# Designing a minibinder against a copper-binding helical bundle

The starting design is a helical minibinder of 93 residues, and the model cannot place it on the target with confidence. The target is a four-helix bundle copper-binding protein from Flavobacteriales, possibly one domain of it. All structures and outcomes here reflect a prediction model's view of the interface, and none was measured in a lab.

Target sequence: MRNEKLINALGNCINHCNYCADACLDEDNVKMMKDCIRIDRVCAEACAALNQILATSYSDVNALVEYCKKVCQDCADECDKHDHQHCKDCAQACRECVEACEVYLA

Starting design: SDDDDENQTIPEIREDIRRLLRKAQQLLREIRELNPDGQDYALKVARESVKRARKKVRQLERKGASPSVAARFRRWLRRLIDRLLVVLEQLLN

Each variant is compared with the parent, meaning the best design so far. Substitutions are always in the binder.

## Variant 1

Lys51→Arg, Arg78→Trp and Leu92→Ala together make the design far more likely to bind, by the model. A defined pose appears. Trp78, in the binder's third helix, packs against target Ile37 and Arg41. Ala92, in the tail, rests on target Lys31, and Arg51, in the second helix, grazes target Asp26.

Tryptophan offers a broad nonpolar face where arginine might have been repelled by target Arg41, though its share of the gain is not isolated. This variant becomes the parent.

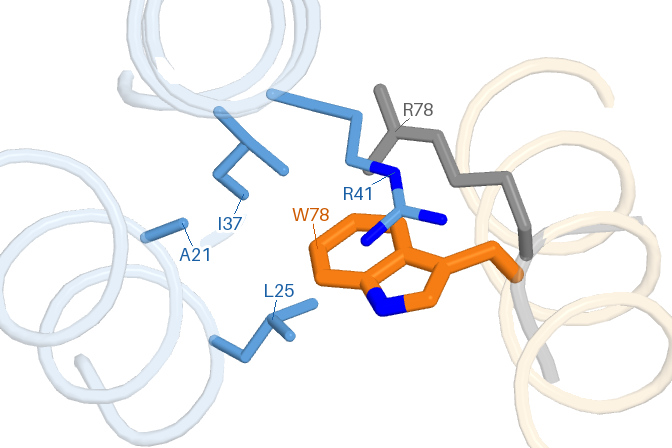
Arg78→Trp near target Ala21, Leu25, Ile37 and Arg41, with the old binder laid onto the new pose (old side chain gray, new orange, target blue). Here and below, any dashes link polar atoms that lie close in one sampled model; a bond that most other predictions lack is treated as absent in the text.

## Variant 2

Arg54→His with Trp78→Met is predicted to impair binding severely, and the pose becomes uncertain. In the parent, Arg54 of the second helix forms salt bridges with target Asp22 and Asp26, hydrogen-bonds to the Asp22 backbone and lies against Leu25. Histidine is shorter and mostly uncharged, while methionine lacks the flat ring of Trp78. Either loss could be responsible.

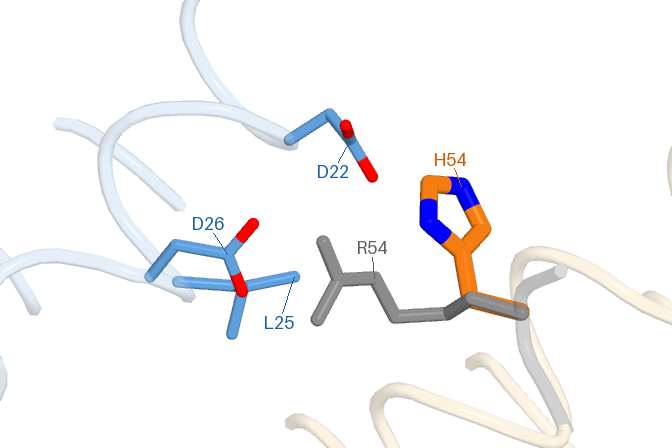
Arg54→His, laid onto the parent's pose beside target Asp22, Leu25 and Asp26.

## Variant 3

For Arg47→Gln, Arg58→Lys and Arg74→Ile, the predicted effect is strongly negative. The model no longer settles on a placement. The parent's Arg47, in the second helix, hydrogen-bonds to the backbone of target Leu25 and Glu27 and packs against Val30, while its Arg58 pairs with target Asp22. Removing Arg74's positive charge from beside target Arg41 should be favorable, but any benefit is apparently outweighed.

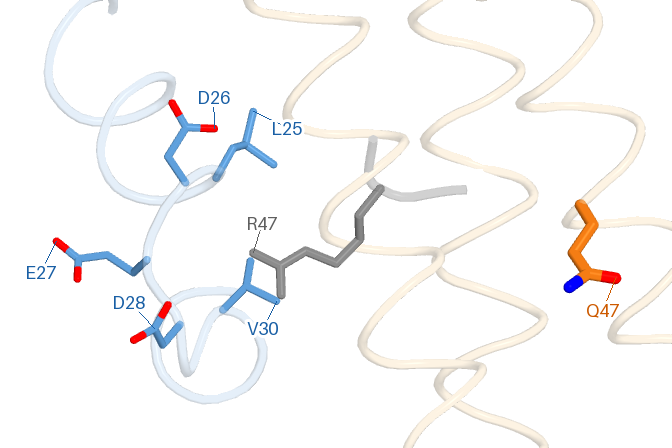
Arg47→Gln, laid onto the parent's pose along target Leu25 to Asp28 and Val30.

## Variant 4

Val86→Asp and Glu89→Asp, both in the third helix, are predicted to stabilize the complex. Val86 only brushed target Arg38, whereas Asp86 forms a salt bridge with it. Asp89 keeps the glutamate's packing and salt bridge with target Lys34. Binder Asp82 also gains a backbone hydrogen bond with target Arg38, and binder Arg74 no longer sits close to target Arg41.

Better charge matching with this basic stretch is a plausible explanation. Both substitutions carry forward.

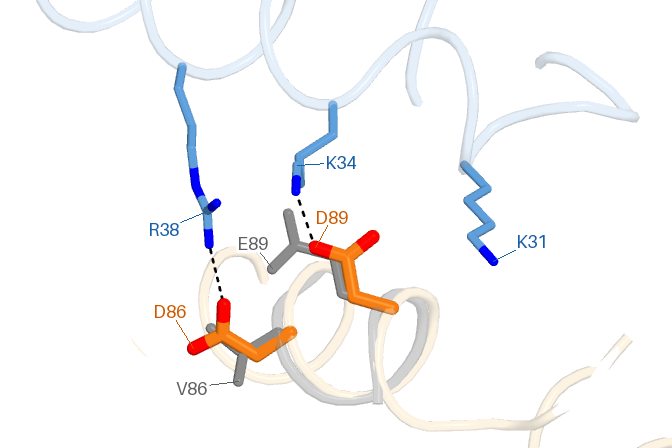
Val86→Asp and Glu89→Asp with target Lys31, Lys34 and Arg38.

## Variant 5

With Glu6→Pro, Arg47→Gln and Leu88→Met, the design is less likely to bind, by the model. Gln47 loses the hydrogen bonds to the target backbone and only skims Val30, probably for lack of reach. Met88, in the third helix, keeps leucine's contact with target Val30 but not Lys31, and binder Asp89 stops packing against target Lys34. Position 6, in a loop, has no lasting contact either way.

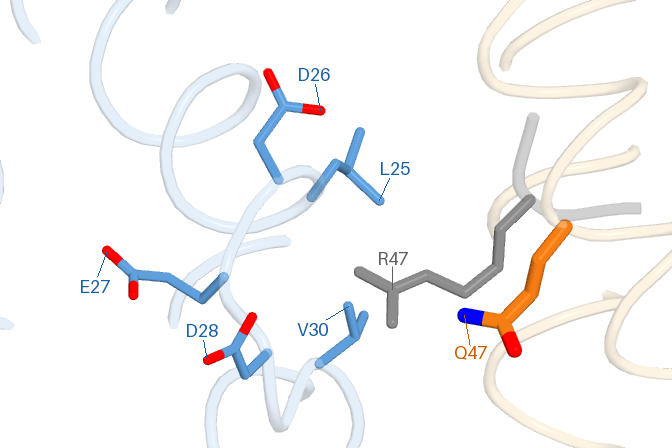
Arg47→Gln beside target Leu25, Glu27 and Val30.

## Variant 6

Arg51→Lys with Trp78→Glu is predicted to destabilize the complex greatly, leaving no reliable pose. Arg51 makes only glancing contact with target Asp26, whereas Trp78 covers target Ala21, Ile37 and Arg41 in this parent. The tryptophan is therefore the likelier loss: glutamate could pair with the arginine but suits the nonpolar neighbors poorly.

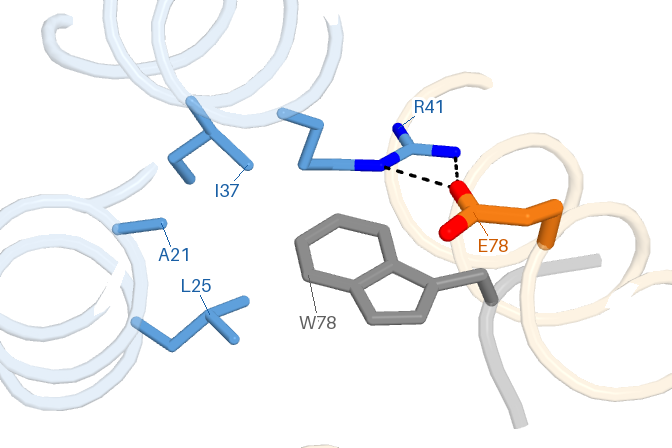
Trp78→Glu with target Ala21, Leu25, Ile37 and Arg41.

## Variant 7

The predicted effect of Asp82→Val with Asn93→Asp is negative. Asp82, in the third helix, engages target Arg38 through a salt bridge and a backbone hydrogen bond. The small, uncharged valine makes no sustained contact in their place. Terminal residue 93 has no steady partner before or after, which suggests that position 82 matters more.

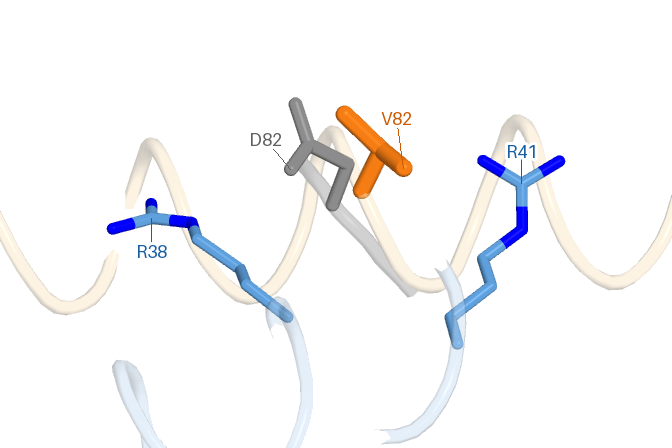
Asp82→Val near target Arg38 and Arg41.

## Variant 8

Asp82→His and Leu88→Ser leave the design much less likely to bind, by the model. His82 trades the polar bonds with target Arg38 for packing on Ile37 and Arg38. Ser88 hydrogen-bonds to target Lys31 but gives up leucine's packing on Val30 and Lys31.

Elsewhere, binder Trp78 gains contact with target Leu25 and binder Asp86 pairs with target Lys34, but binder Arg47 loses its backbone bonds and packing. The new contacts apparently do not repay these losses.

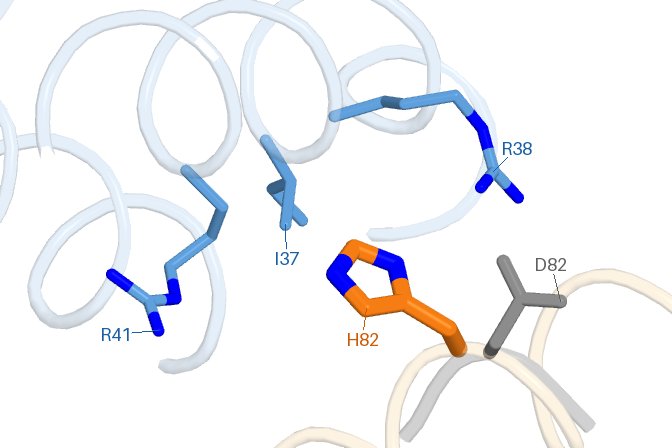
Asp82→His with target Ile37, Arg38 and Arg41.

## Variant 9

Arg47→His plus Asp89→Ser is predicted to impair binding sharply. His47 still reaches target Val30 and the Leu25 backbone, but not the Glu27 backbone. Ser89 stays against target Lys34, with a hydrogen bond replacing the salt bridge, and binder Leu85 loses contact with target Arg38. Both substitutions remove a charge, so neutral partners may be inadequate stand-ins here.

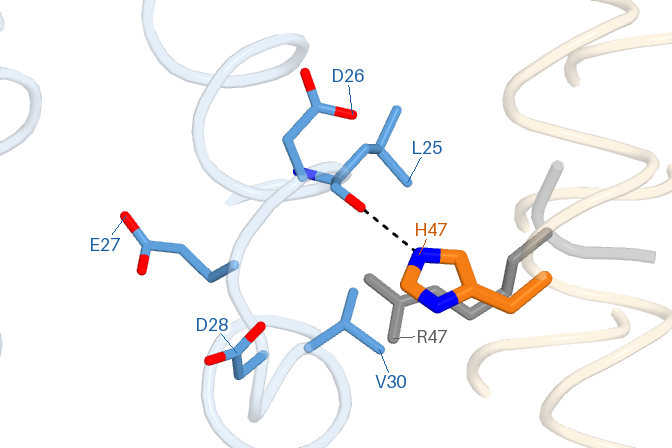
Arg47→His beside target Leu25, Glu27 and Val30.

## Variant 10

Arg47→Lys, Arg54→Val and Leu88→Phe have a large negative predicted effect, and the binder's placement becomes unclear. Lysine keeps the charge at 47 but lacks arginine's forked hydrogen-bond donor. Valine cannot pair with target Asp22 or Asp26, and phenylalanine may crowd target Val30 and Lys31. These possible costs cannot be separated.

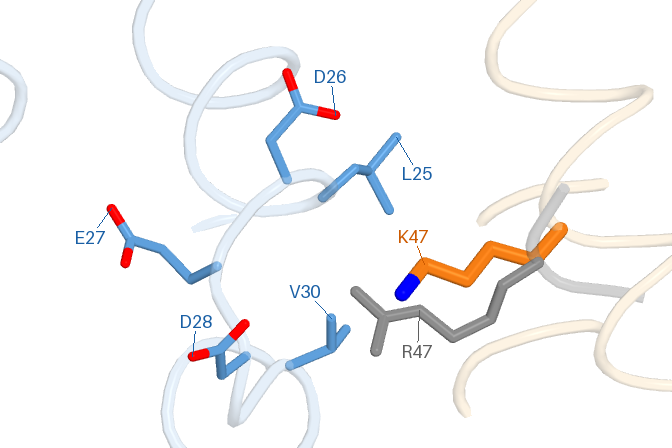
Arg47→Lys beside target Leu25, Glu27 and Val30.

## Variant 11

Asp82→Trp with Asp86→Glu leaves predicted binding essentially unchanged. Both salt bridges to target Arg38 disappear, as does binder Leu85's contact with it, and Glu86 merely brushes target Lys34. However, Trp82 packs against target Ile37 and Arg38, while binder Trp78 gains target Leu25. A large aromatic surface may compensate for the lost charge pairs, as the small valine of variant 7 could not. The parent is retained.

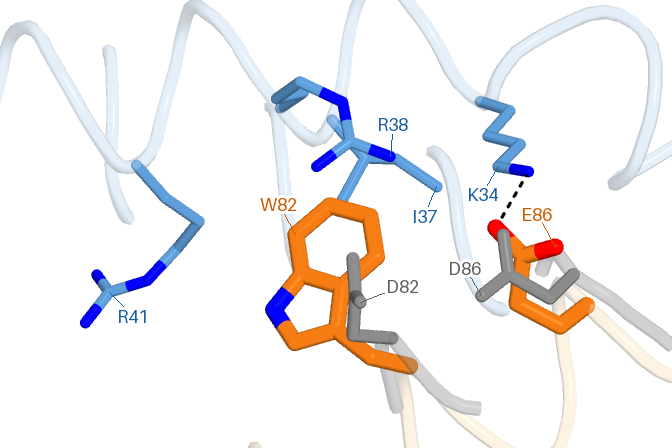
Asp82→Trp and Asp86→Glu with target Lys34, Ile37, Arg38 and Arg41.

## Variant 12

By the model, Arg54→Phe, Arg58→Leu and Asp82→Gln make binding far less likely. No dependable pose remains. Nonpolar side chains replace the arginines that paired with target Asp22 and Asp26, and glutamine removes a charged partner of target Arg38. Charge matching is probably lost on both binder helices at once.

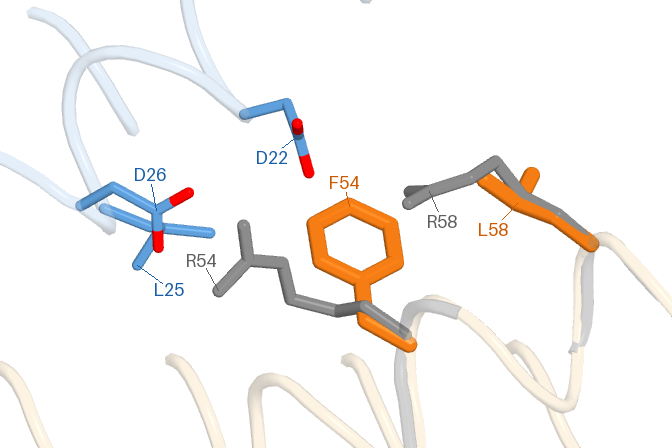
Arg54→Phe and Arg58→Leu, laid onto the parent's pose near target Asp22, Leu25 and Asp26.

## Variant 13

Leu85→Phe with Asn93→Asp is predicted to destabilize the complex. Leu85, in the third helix, nestles among target Lys34, Ile37 and Arg38. Phe85 leaves Arg38 and extends toward Val30 and Lys31.

Binder Asp89 gains a salt bridge with target Lys31 but loses its packing on Lys34. Target Arg38 also loses its backbone hydrogen bond with binder Asp82 and its salt bridge with binder Asp86. With residue 93 still lacking a steady contact, the likely cause is the bulkier ring disturbing its neighbors.

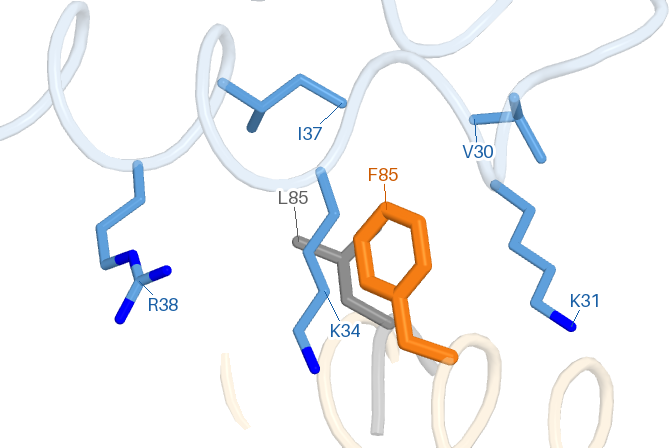
Leu85→Phe among target Val30, Lys31, Lys34, Ile37 and Arg38.

## Variant 14

The predicted effect of Asp86→Asn and Leu88→Lys is severely negative, and the pose is no longer well defined. Asparagine cannot form a salt bridge with target Arg38. Lysine brings positive charge to where leucine packed on target Val30 and Lys31. Since variant 11 tolerates losing the salt bridge at 86, Lys88 may be the larger problem.

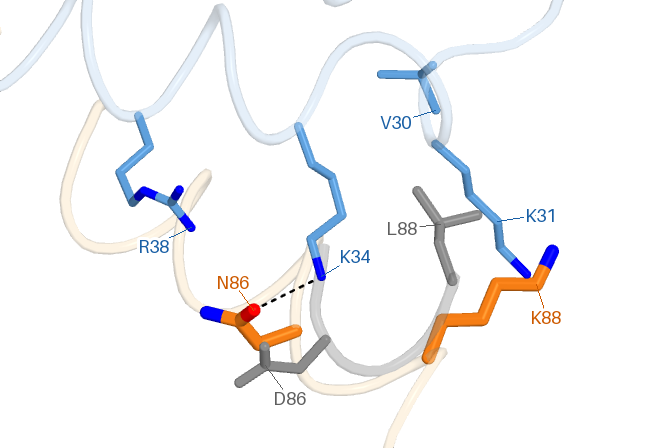
Asp86→Asn and Leu88→Lys with target Val30, Lys31, Lys34 and Arg38.

## Variant 15

Val45→Gly, in the second helix, and Gln90→Phe, in the third, are together predicted to improve binding. Neither position touches the target consistently, before or after, so the contacts do not explain the gain. An indirect effect on the binder's fold is possible. Both substitutions enter the parent.

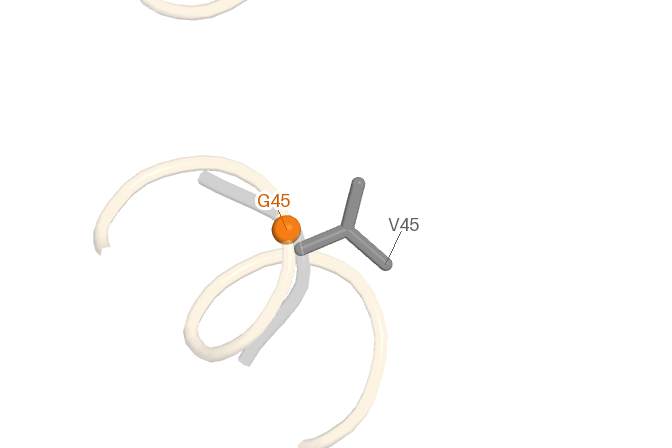
Val45→Gly, with no target residue close enough to be drawn.

## Variant 16

Arg58→Lys with Leu88→Met is predicted to impair binding greatly. Yet Lys58 keeps the salt bridge with target Asp22, and Met88 still packs against target Val30 and Lys31. The contacts leave this drop unexplained, a reminder that conservative substitutions need not be neutral.

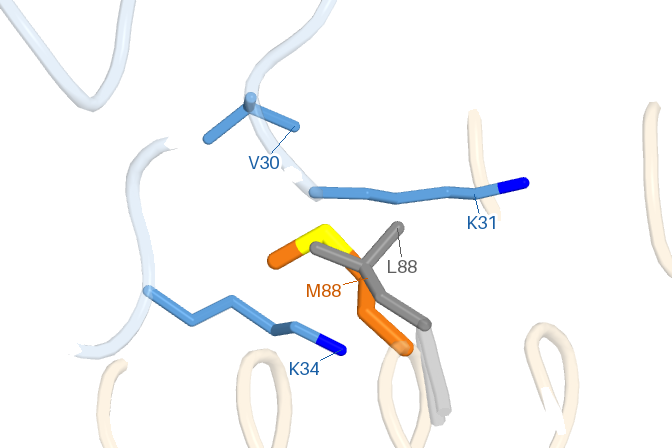
Leu88→Met with target Val30, Lys31 and Lys34.

## The final design

Variant 15 is the best overall, with a confidently modelled interface and far better predicted binding than the start. It carries Val45→Gly, Lys51→Arg, Arg78→Trp, Val86→Asp, Glu89→Asp, Gln90→Phe and Leu92→Ala.

Final sequence: SDDDDENQTIPEIREDIRRLLRKAQQLLREIRELNPDGQDYALKGARESVRRARKKVRQLERKGASPSVAARFRRWLWRLIDRLLDVLDFLAN

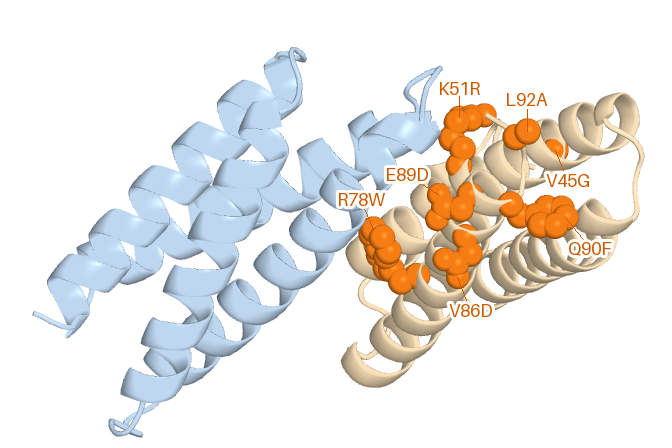
The whole final complex, with the target pale blue, the binder pale orange and side chains that differ from the start as orange spheres.

## What this target wants

Every variant changes several positions, so preferences at single positions are inferences. On the binder's second helix, the predictions favor arginines facing the target's acidic patch. Arg54 and Arg58 pair with target Asp22, Arg54 also reaches Asp26, and Arg47 bonds to the backbone of target Leu25 and Glu27.

On the third helix, they favor nonpolar packing alongside acidic side chains. Trp78 covers target Ala21, Ile37 and Arg41, and Ile81 meets target Leu25. Leu85 and Leu88 fit along the target helix from Val30 to Arg38. Asp82 and Asp86 pair with target Arg38, and Asp89 with target Lys34, although Trp82 with Glu86 is a comparable alternative.

The predictions argue against replacing the three arginines, even with lysine where that was tried, or giving up Trp78. They also disfavor enlarging Leu85, exchanging Leu88, and placing valine at 82 or serine at 89.